# Fitting a nanobody to a helix-turn-helix regulator

The starting design is a nanobody (VHH) of 122 residues, and modelling gives it no dependable resting place on its target, a helix-turn-helix transcriptional regulator from Bacillota. All structures here are computed, and every verdict on binding comes from a predicted interface score, not a measurement.

Target sequence: MTASHRVGRILRRYRLEHHLSQEAMADLCEISTRHYCDLENGCTNPKLDTVERVFDALHLSFCLLDRPDFHWTEEEI

Starting nanobody: QVQLVESGGGSVQAGGSLRLSCAASGSIDYNYLPGWYRQAPGKQRELVAAITYRGRTHYADFVKGRFTISRDNAKNTVYLQMNSLKPEDTAVYYCKATKNSRDYSPPAEDYWGQGTQVTVSS

The two are predicted to dock like this:
């Protein structure tokens, strides 16, 4: 799985755990809804600074990208 | 683990204001996303507003600038200031805090308050 997909999966997990829409996530991350959707779906190869800003906004650690035991579920695909 | 207690609900006339408070028994730090939800009779519980530890916010479309979510991190308290209340805002309002799962494998831990009734008369 690519790093771009891992970023999207982490964001999707966060969104589903907090019962948020993609619009709500975009607001919390201070980006457009379109940009957020592209990140969540792994449709872009985002700049590292963009990922850093989004993770900081949600207080998520970059260490999540290095979790080899992270379990991907059907709802995360 | 966190216990949440809502207060500030009650009855008001349309156009009135109420301020809800959600006091947490433990620390609501940066690993939590607290928010306010509401449930009117016969409807599903719906998000009203959410706020991050650093103060970033989201509001449901029906709020239309009438409500403001805020937090006091020193007091472990989250507030919902409700202005220009309408009869359709009548519902039980719940505070929720969801702690991020440590490894994102198990579900996040949801903590809900008992709810506080808000009734808006026309």
């Amino acid at each position: 799985m690519t790093a771009s997909h891992r970023v999207g999966r982490i964001l999707r997990r966060y969104r589903l755990e907090h019962h948020l829409s993609q619009e709500a996530m975009a607001d919390l991350c201070e980006i457009s809804t379109r940009h957020y959707c592209d990140l969540e779906n792994g449709c872009t190869n985002p700049k590292l600074d963009t990922v850093e800003r989004v993770f900081d906004a949600l207080h998520l650690s970059f260490c999540l990208l290095d979790r080899p035991d992270f379990h991907w579920t059907e709802e995360e695909i | 683990q966190v216990q949440l207690v809502e207060s500030g609900g009650g009855s008001v006339q349309a156009g009135g204001s109420l301020r809800l408070s959600c006091a947490a028994s433990g620390s609501i730090d940066y690993n939590y996303l607290p928010g306010w939800y509401r449930q009117a009779p016969g409807k599903q519980r719906e998000l009203v507003a959410a706020i991050t530890y650093r103060g970033r916010t989201h509001y449901a479309d029906f709020v239309k600038g009438r409500f403001t979510i805020s937090r006091d991190n020193a007091k472990n308290t989250v507030y919902l200031q409700m202005n220009s209340l309408k009869p359709e805002d009548t519902a039980v309002y719940y505070c929720k805090a969801t702690k991020n799962s440590r490894d994102y494998s198990p579900p996040a831990e949801d903590y809900w308050g008992q709810g506080t009734q808000v009734t808006v008369s026309s």

Residues are numbered sequentially along each chain, without an antibody numbering scheme. Each round makes one mutation in the incumbent, the best design so far, and is judged against it.

## Round 1: Leu33 to Val

Q: What happens when the binder's Leu33, in CDR1, becomes Val?

A: The mutation is expected to reduce affinity, so Leu33 stays. Valine is shorter and branches closer to the backbone, but neither design has a reliable pose, so no particular contact can be blamed.

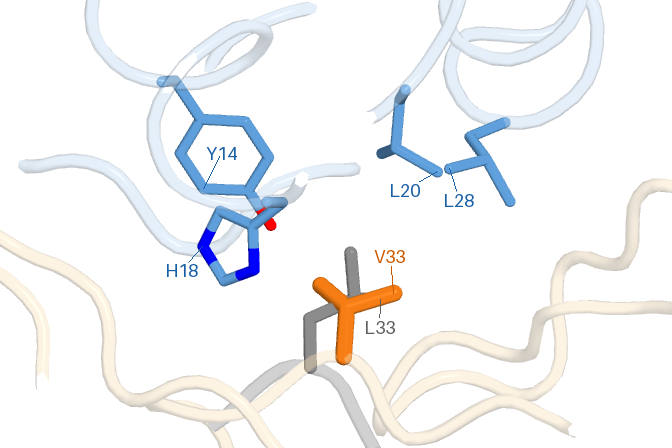
Leu33 to Val, with the old side chain in gray, the new one in orange, and target Tyr14, His18, Leu20 and Leu28 in blue. The close-ups each come from a single predicted structure, whose polar contacts are dashed; a bond that most other predictions lack is treated as absent in the text.

## Round 2: Arg102 to Thr

Q: How does the binder fare with Thr replacing Arg102 in CDR3?

A: The calculation rates the two about equally, and the incumbent stands. The small polar threonine finds no lasting partner on the target, so removing the positive charge apparently achieves little on its own.

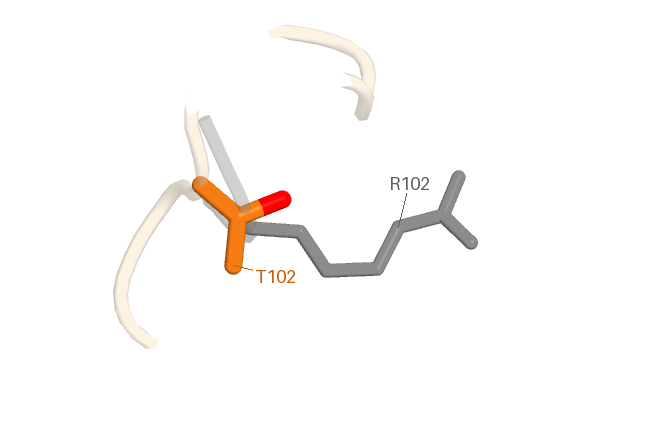
Arg102 to Thr, with no target residue near enough to be drawn.

## Round 3: Tyr104 to Asn

Q: What follows from changing Tyr104 to Asn in the binder's CDR3?

A: Predicted affinity is essentially unchanged, and Tyr104 remains. Asn104 rests against target Arg67 and His71, whereas the incumbent has no settled pose. Acquiring contacts in a model does not necessarily make a design better.

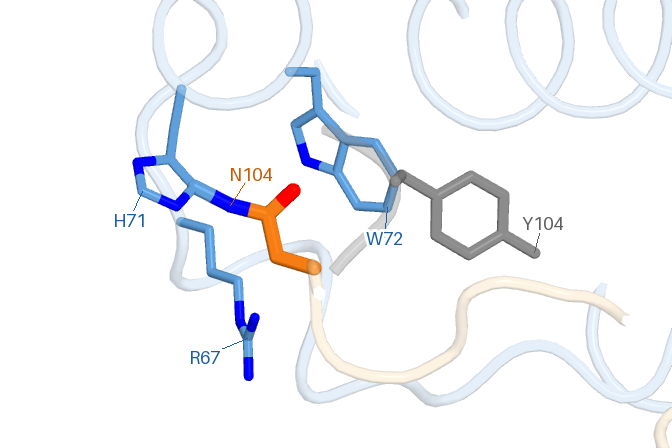
Tyr104 to Asn beside target Arg67, His71 and Trp72, with the old binder overlaid on the new pose.

## Round 4: Thr98 to Ser

Q: Does it matter if the binder's Thr98, in CDR3, becomes Ser?

A: By the score it hardly matters, and Thr98 is retained. Serine keeps the hydroxyl and drops a methyl group. With both poses uncertain, the comparison says little about what this position needs.

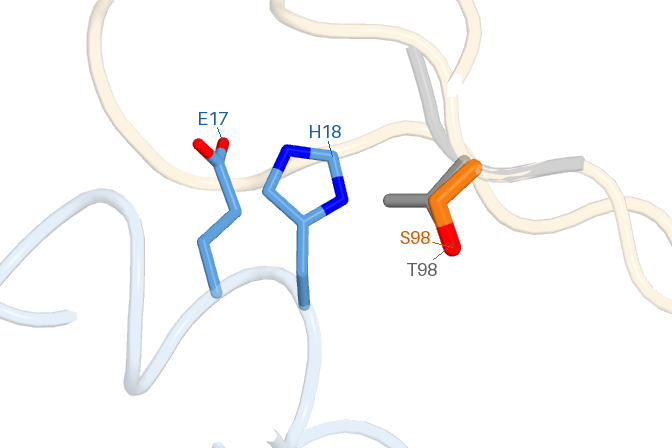
Thr98 to Ser near target Glu17 and His18.

## Round 5: Asp110 to His

Q: What is the effect of Asp110 to His, late in the binder's CDR3?

A: It is predicted to boost binding, and the variant becomes the incumbent. Where there was no reliable pose, His110 now forms a hydrogen bond to the backbone of target Glu17. Histidine can donate such a bond, while a charged aspartate cannot. Removing a negative charge near that glutamate may also help.

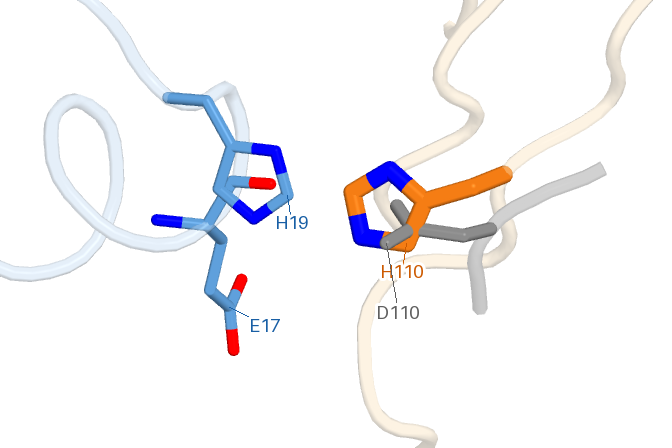
Asp110 to His beside target Glu17 and His19.

## Round 6: Arg102 to Phe

Q: How does Arg102 to Phe, in the binder's CDR3, compare with the incumbent?

A: The modelled interface improves, and Phe102 is carried forward. Arg102 lay against target His59 and Ser61. Phe102 instead nestles among target Ile10, Arg13, Tyr14, Leu60 and Leu64, and its backbone hydrogen-bonds to target Arg67. This largely hydrophobic patch plausibly suits an aromatic ring better than charged arginine or the small threonine tried earlier.

Other contacts rearrange too. Binder Tyr53 and Arg54 reach target His59, while binder Thr52, Asp103 and Tyr104 lose contacts with target Leu28, Arg67 and Ile10, respectively.

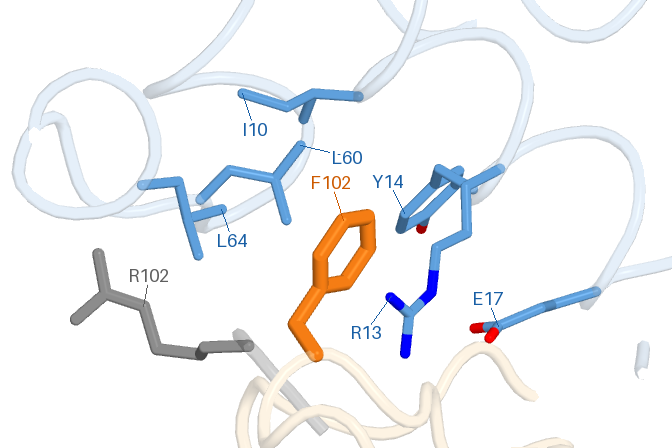
Arg102 to Phe among target Ile10, Arg13, Tyr14, Leu60 and Leu64, with the old binder overlaid on the new pose.

## Round 7: Ala108 to Gly

Q: What does Ala108 to Gly do in the binder's CDR3?

A: It is disfavored by the calculation, so Ala108 stays. Alanine's methyl group touches target Glu17, and glycine keeps no steady contact. Binder Pro106 also leaves target Glu76, though binder Tyr104 gains target Asp69. The lost methyl packing, or a looser loop, could account for the decline.

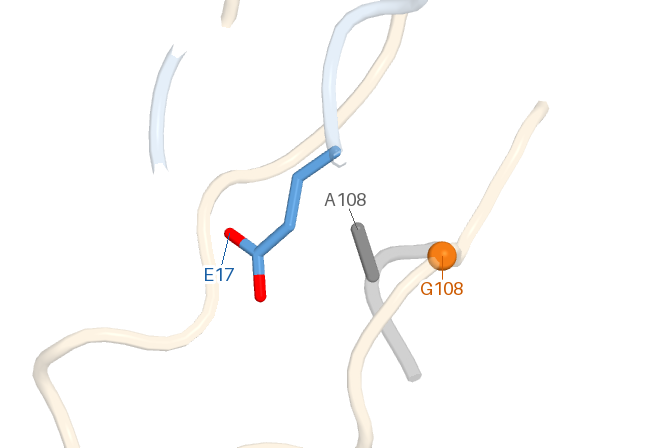
Ala108 to Gly next to target Glu17.

## Round 8: His58 to Lys

Q: What results when the binder's His58, in CDR2, becomes Lys?

A: The variant is far inferior by the score and is discarded. His58 lies against Ala24, Asp27 and Leu28 on a target helix and hydrogen-bonds to Asp27. With lysine, the binder no longer docks reliably. A positive charge might seem apt beside an aspartate, but a flexible chain probably cannot replace the ring's combination of packing and directed bonding.

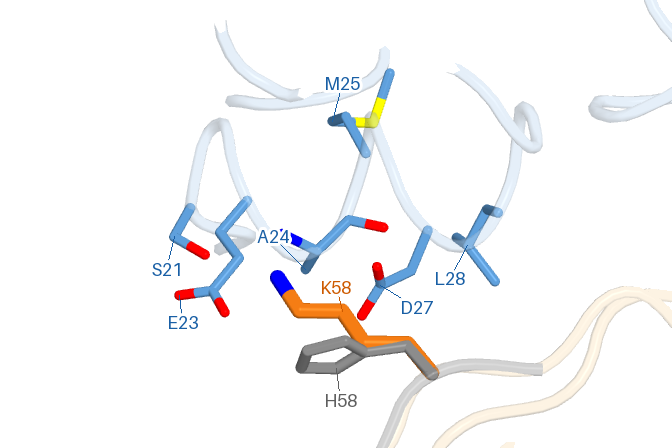
His58 to Lys near target Ala24, Asp27 and Leu28, with the variant overlaid on the earlier design's pose.

## Round 9: Tyr59 to Arg

Q: And if the binder's Tyr59, also in CDR2, becomes Arg?

A: The modelled interface is neither better nor worse, and the incumbent holds. Both residues merely graze target Asp27, which suggests that this position is too peripheral for its charge to count.

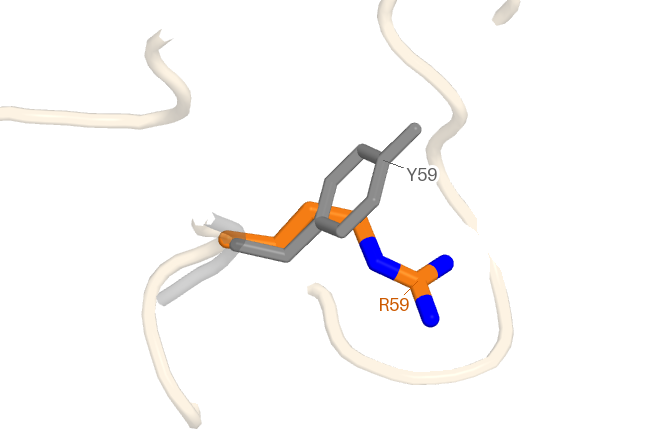
Tyr59 to Arg, with no target residue within drawing range.

## Round 10: Tyr30 to Lys

Q: How does Tyr30 to Lys, in the binder's CDR1, turn out?

A: Expected affinity stays about level, so Tyr30 is kept. Either side chain leans on target His59, so an aromatic ring seems optional here. Elsewhere, binder Thr52 regains target Leu28, and binder Thr98 and Asn100 gain hydrogen bonds to target His18. Meanwhile binder Ser101 loses its backbone bond to target Arg13, and binder Pro106 leaves target Glu76.

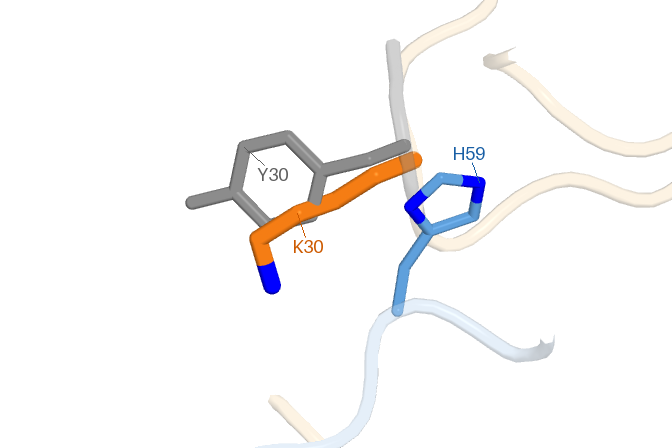
Tyr30 to Lys beside target His59.

## Round 11: Thr98 to Pro

Q: What comes of placing Pro at the binder's Thr98 in CDR3?

A: The mutation is predicted to diminish binding sharply and is dropped. Thr98 sits against target His18, whereas Pro98 has no stable contact and the whole pose shifts. CDR1 picks up contacts with target Tyr14, Leu60 and Ser61, but binder Arg54 loses target His59 and binder Arg56 loses its bond to the target's Leu28 backbone. Proline restricts the backbone and lacks an amide hydrogen, so it may distort the base of CDR3 in a way that serine would not.

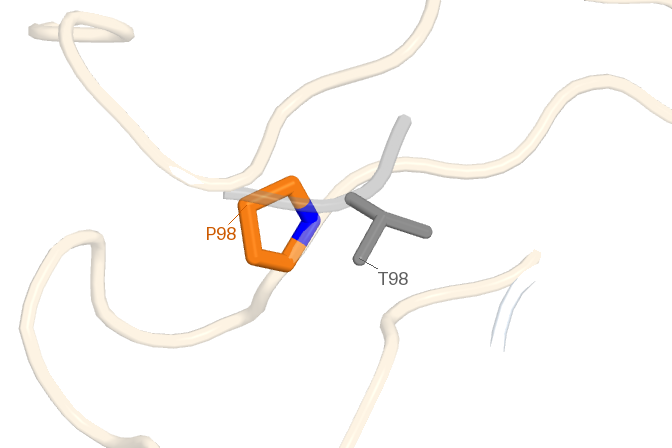
Thr98 to Pro, with the old binder overlaid on the new pose and no target residue close enough to show.

## Round 12: Phe102 to Trp

Q: How does the design respond to Phe102 to Trp in the binder's CDR3?

A: The modelled interface deteriorates greatly, and Phe102 stays. Tryptophan keeps target Ile10, Leu60 and Leu64 and the backbone bond to Arg67, and reaches Phe70, but it gives up Arg13 and Tyr14. Although binder Asn100 now touches that tyrosine, binder Arg54, Arg56 and Ser101 lose hydrogen bonds to target His59, Leu28 and Glu17, respectively. The double ring is probably too bulky to sit here without disturbing the wider interface.

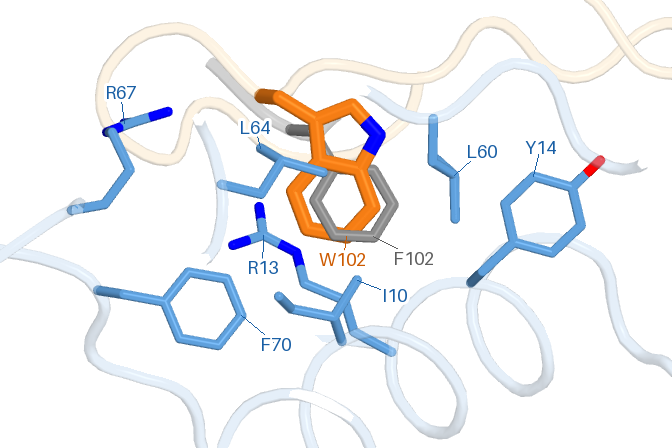
Phe102 to Trp among target Ile10, Arg13, Tyr14, Leu60, Leu64, Arg67 and Phe70.

## Round 13: Pro107 to Gly

Q: What is the result of Pro107 to Gly in the binder's CDR3?

A: It is expected to enhance affinity, making this the new incumbent. Pro107 touches target Ile77, while glycine has no persistent contact. Binder Thr52 regains target Leu28, and binder Thr98 and Asn100 hydrogen-bond to target His18. Binder Ser101 loses its backbone bond to target Arg13, and binder Pro106 leaves target Glu76.

A more flexible loop may settle more easily. However, the same exchanges brought no predicted benefit in round 10, so the contacts alone do not explain the gain.

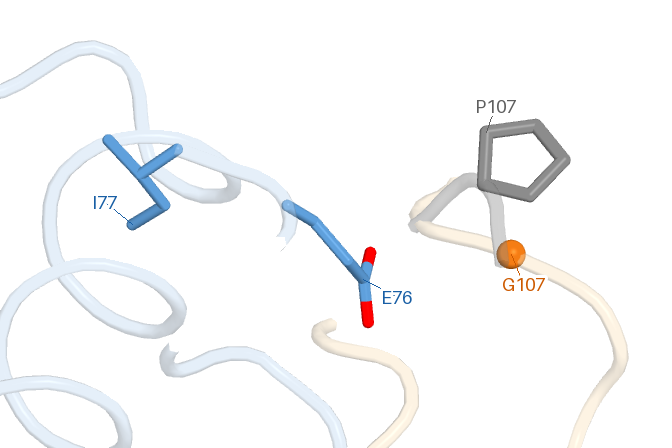
Pro107 to Gly near target Glu76 and Ile77.

## Round 14: Arg54 to Met

Q: What happens when the binder's Arg54, in CDR2, becomes Met?

A: The score is about even, and Arg54 remains. Methionine preserves the packing on target His59 but forfeits the salt bridge to target Asp56. Hydrogen bonds from binder Arg56 to target Leu28 and from binder Ser101 to target Arg13 also disappear. The salt bridge seems dispensable, perhaps because water competes for both charges.

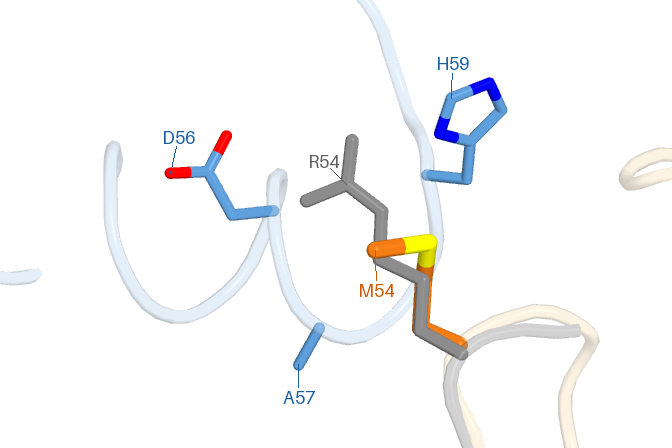
Arg54 to Met beside target Asp56, Ala57 and His59.

## Round 15: Thr52 to Ile

Q: How does Thr52 to Ile, in the binder's CDR2, fare?

A: It is strongly disfavored by the calculation and is set aside. Thr52 rests on target Leu28, and with isoleucine the pose becomes unreliable. A hydrophobic partner looks natural for leucine, but the extra bulk may not fit, or threonine's hydroxyl may help to shape CDR2.

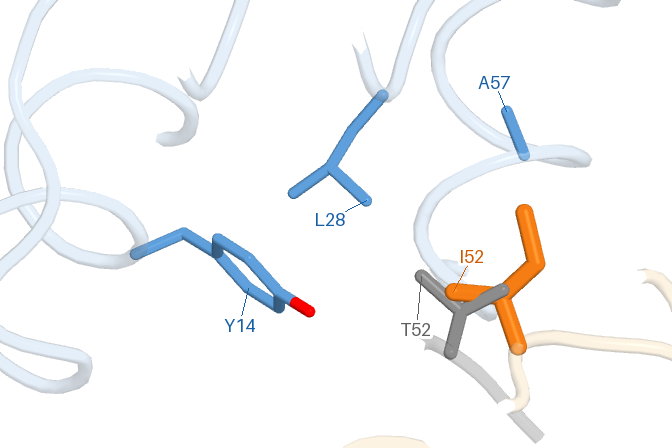
Thr52 to Ile near target Tyr14, Leu28 and Ala57.

## Round 16: Tyr104 to Gly

Q: What follows when the binder's Tyr104, in CDR3, becomes Gly?

A: Predicted binding scarcely moves, and the incumbent is retained. Tyr104 lies on target Arg67, while glycine only brushes target Phe70. Backbone hydrogen bonds from binder Thr98 to target His18 and from binder Phe102 to target Arg67 are also lost. Together with the asparagine result, this suggests that the ring at 104 contributes little.

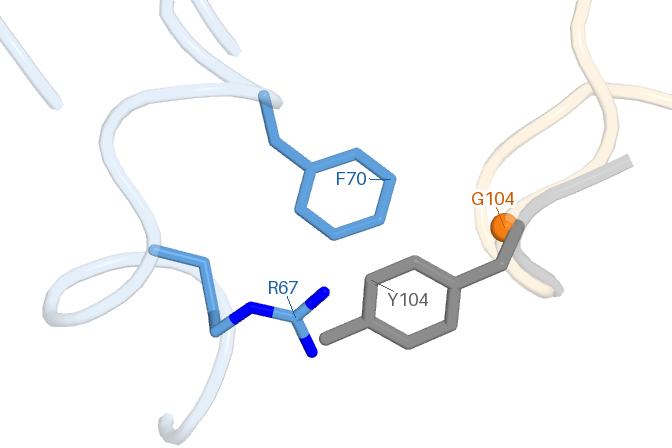
Tyr104 to Gly near target Arg67 and Phe70.

## The resulting design

The best design is the round 13 incumbent, carrying Asp110 to His, Arg102 to Phe and Pro107 to Gly. It is far superior to the start by the score, and its interface is predicted with confidence.

Final nanobody: QVQLVESGGGSVQAGGSLRLSCAASGSIDYNYLPGWYRQAPGKQRELVAAITYRGRTHYADFVKGRFTISRDNAKNTVYLQMNSLKPEDTAVYYCKATKNSFDYSPGAEHYWGQGTQVTVSS

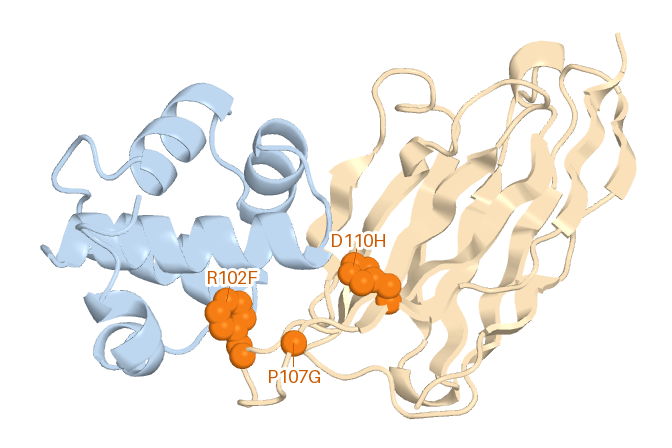
The whole final complex, with the target in pale blue, the binder in pale orange and the side chains that differ from the start as orange spheres.

## What this target wants from a binder

The predictions favor a phenylalanine-sized ring at binder position 102, set among target Ile10, Arg13, Tyr14, Leu60, Leu64 and Phe70. They also favor a close fit around target Leu28, with a compact threonine at binder 52 and a histidine at binder 58 that both packs and hydrogen-bonds to target Asp27. Binder Leu33, preferred to valine, spans target His18, Leu20 and Leu28. Binder Arg56 adds a salt bridge to target Glu30, though it is never varied.

Along target Glu17, His18 and His19, the models place hydrogen-bonding residues at binder 96, 98, 100 and 101. They favor alanine over glycine at binder 108, glycine over proline at 107, and histidine over aspartate at 110, which ends up resting on target His19.

The calculations argue most strongly against extra bulk at binder 52 or 102, lysine at 58 and proline at 98. Binder positions 30, 54, 59 and 104 tolerate the substitutions tried. Binder Asp61, in the framework, sits near the like-charged target Glu23, a possible repulsion that remains untested.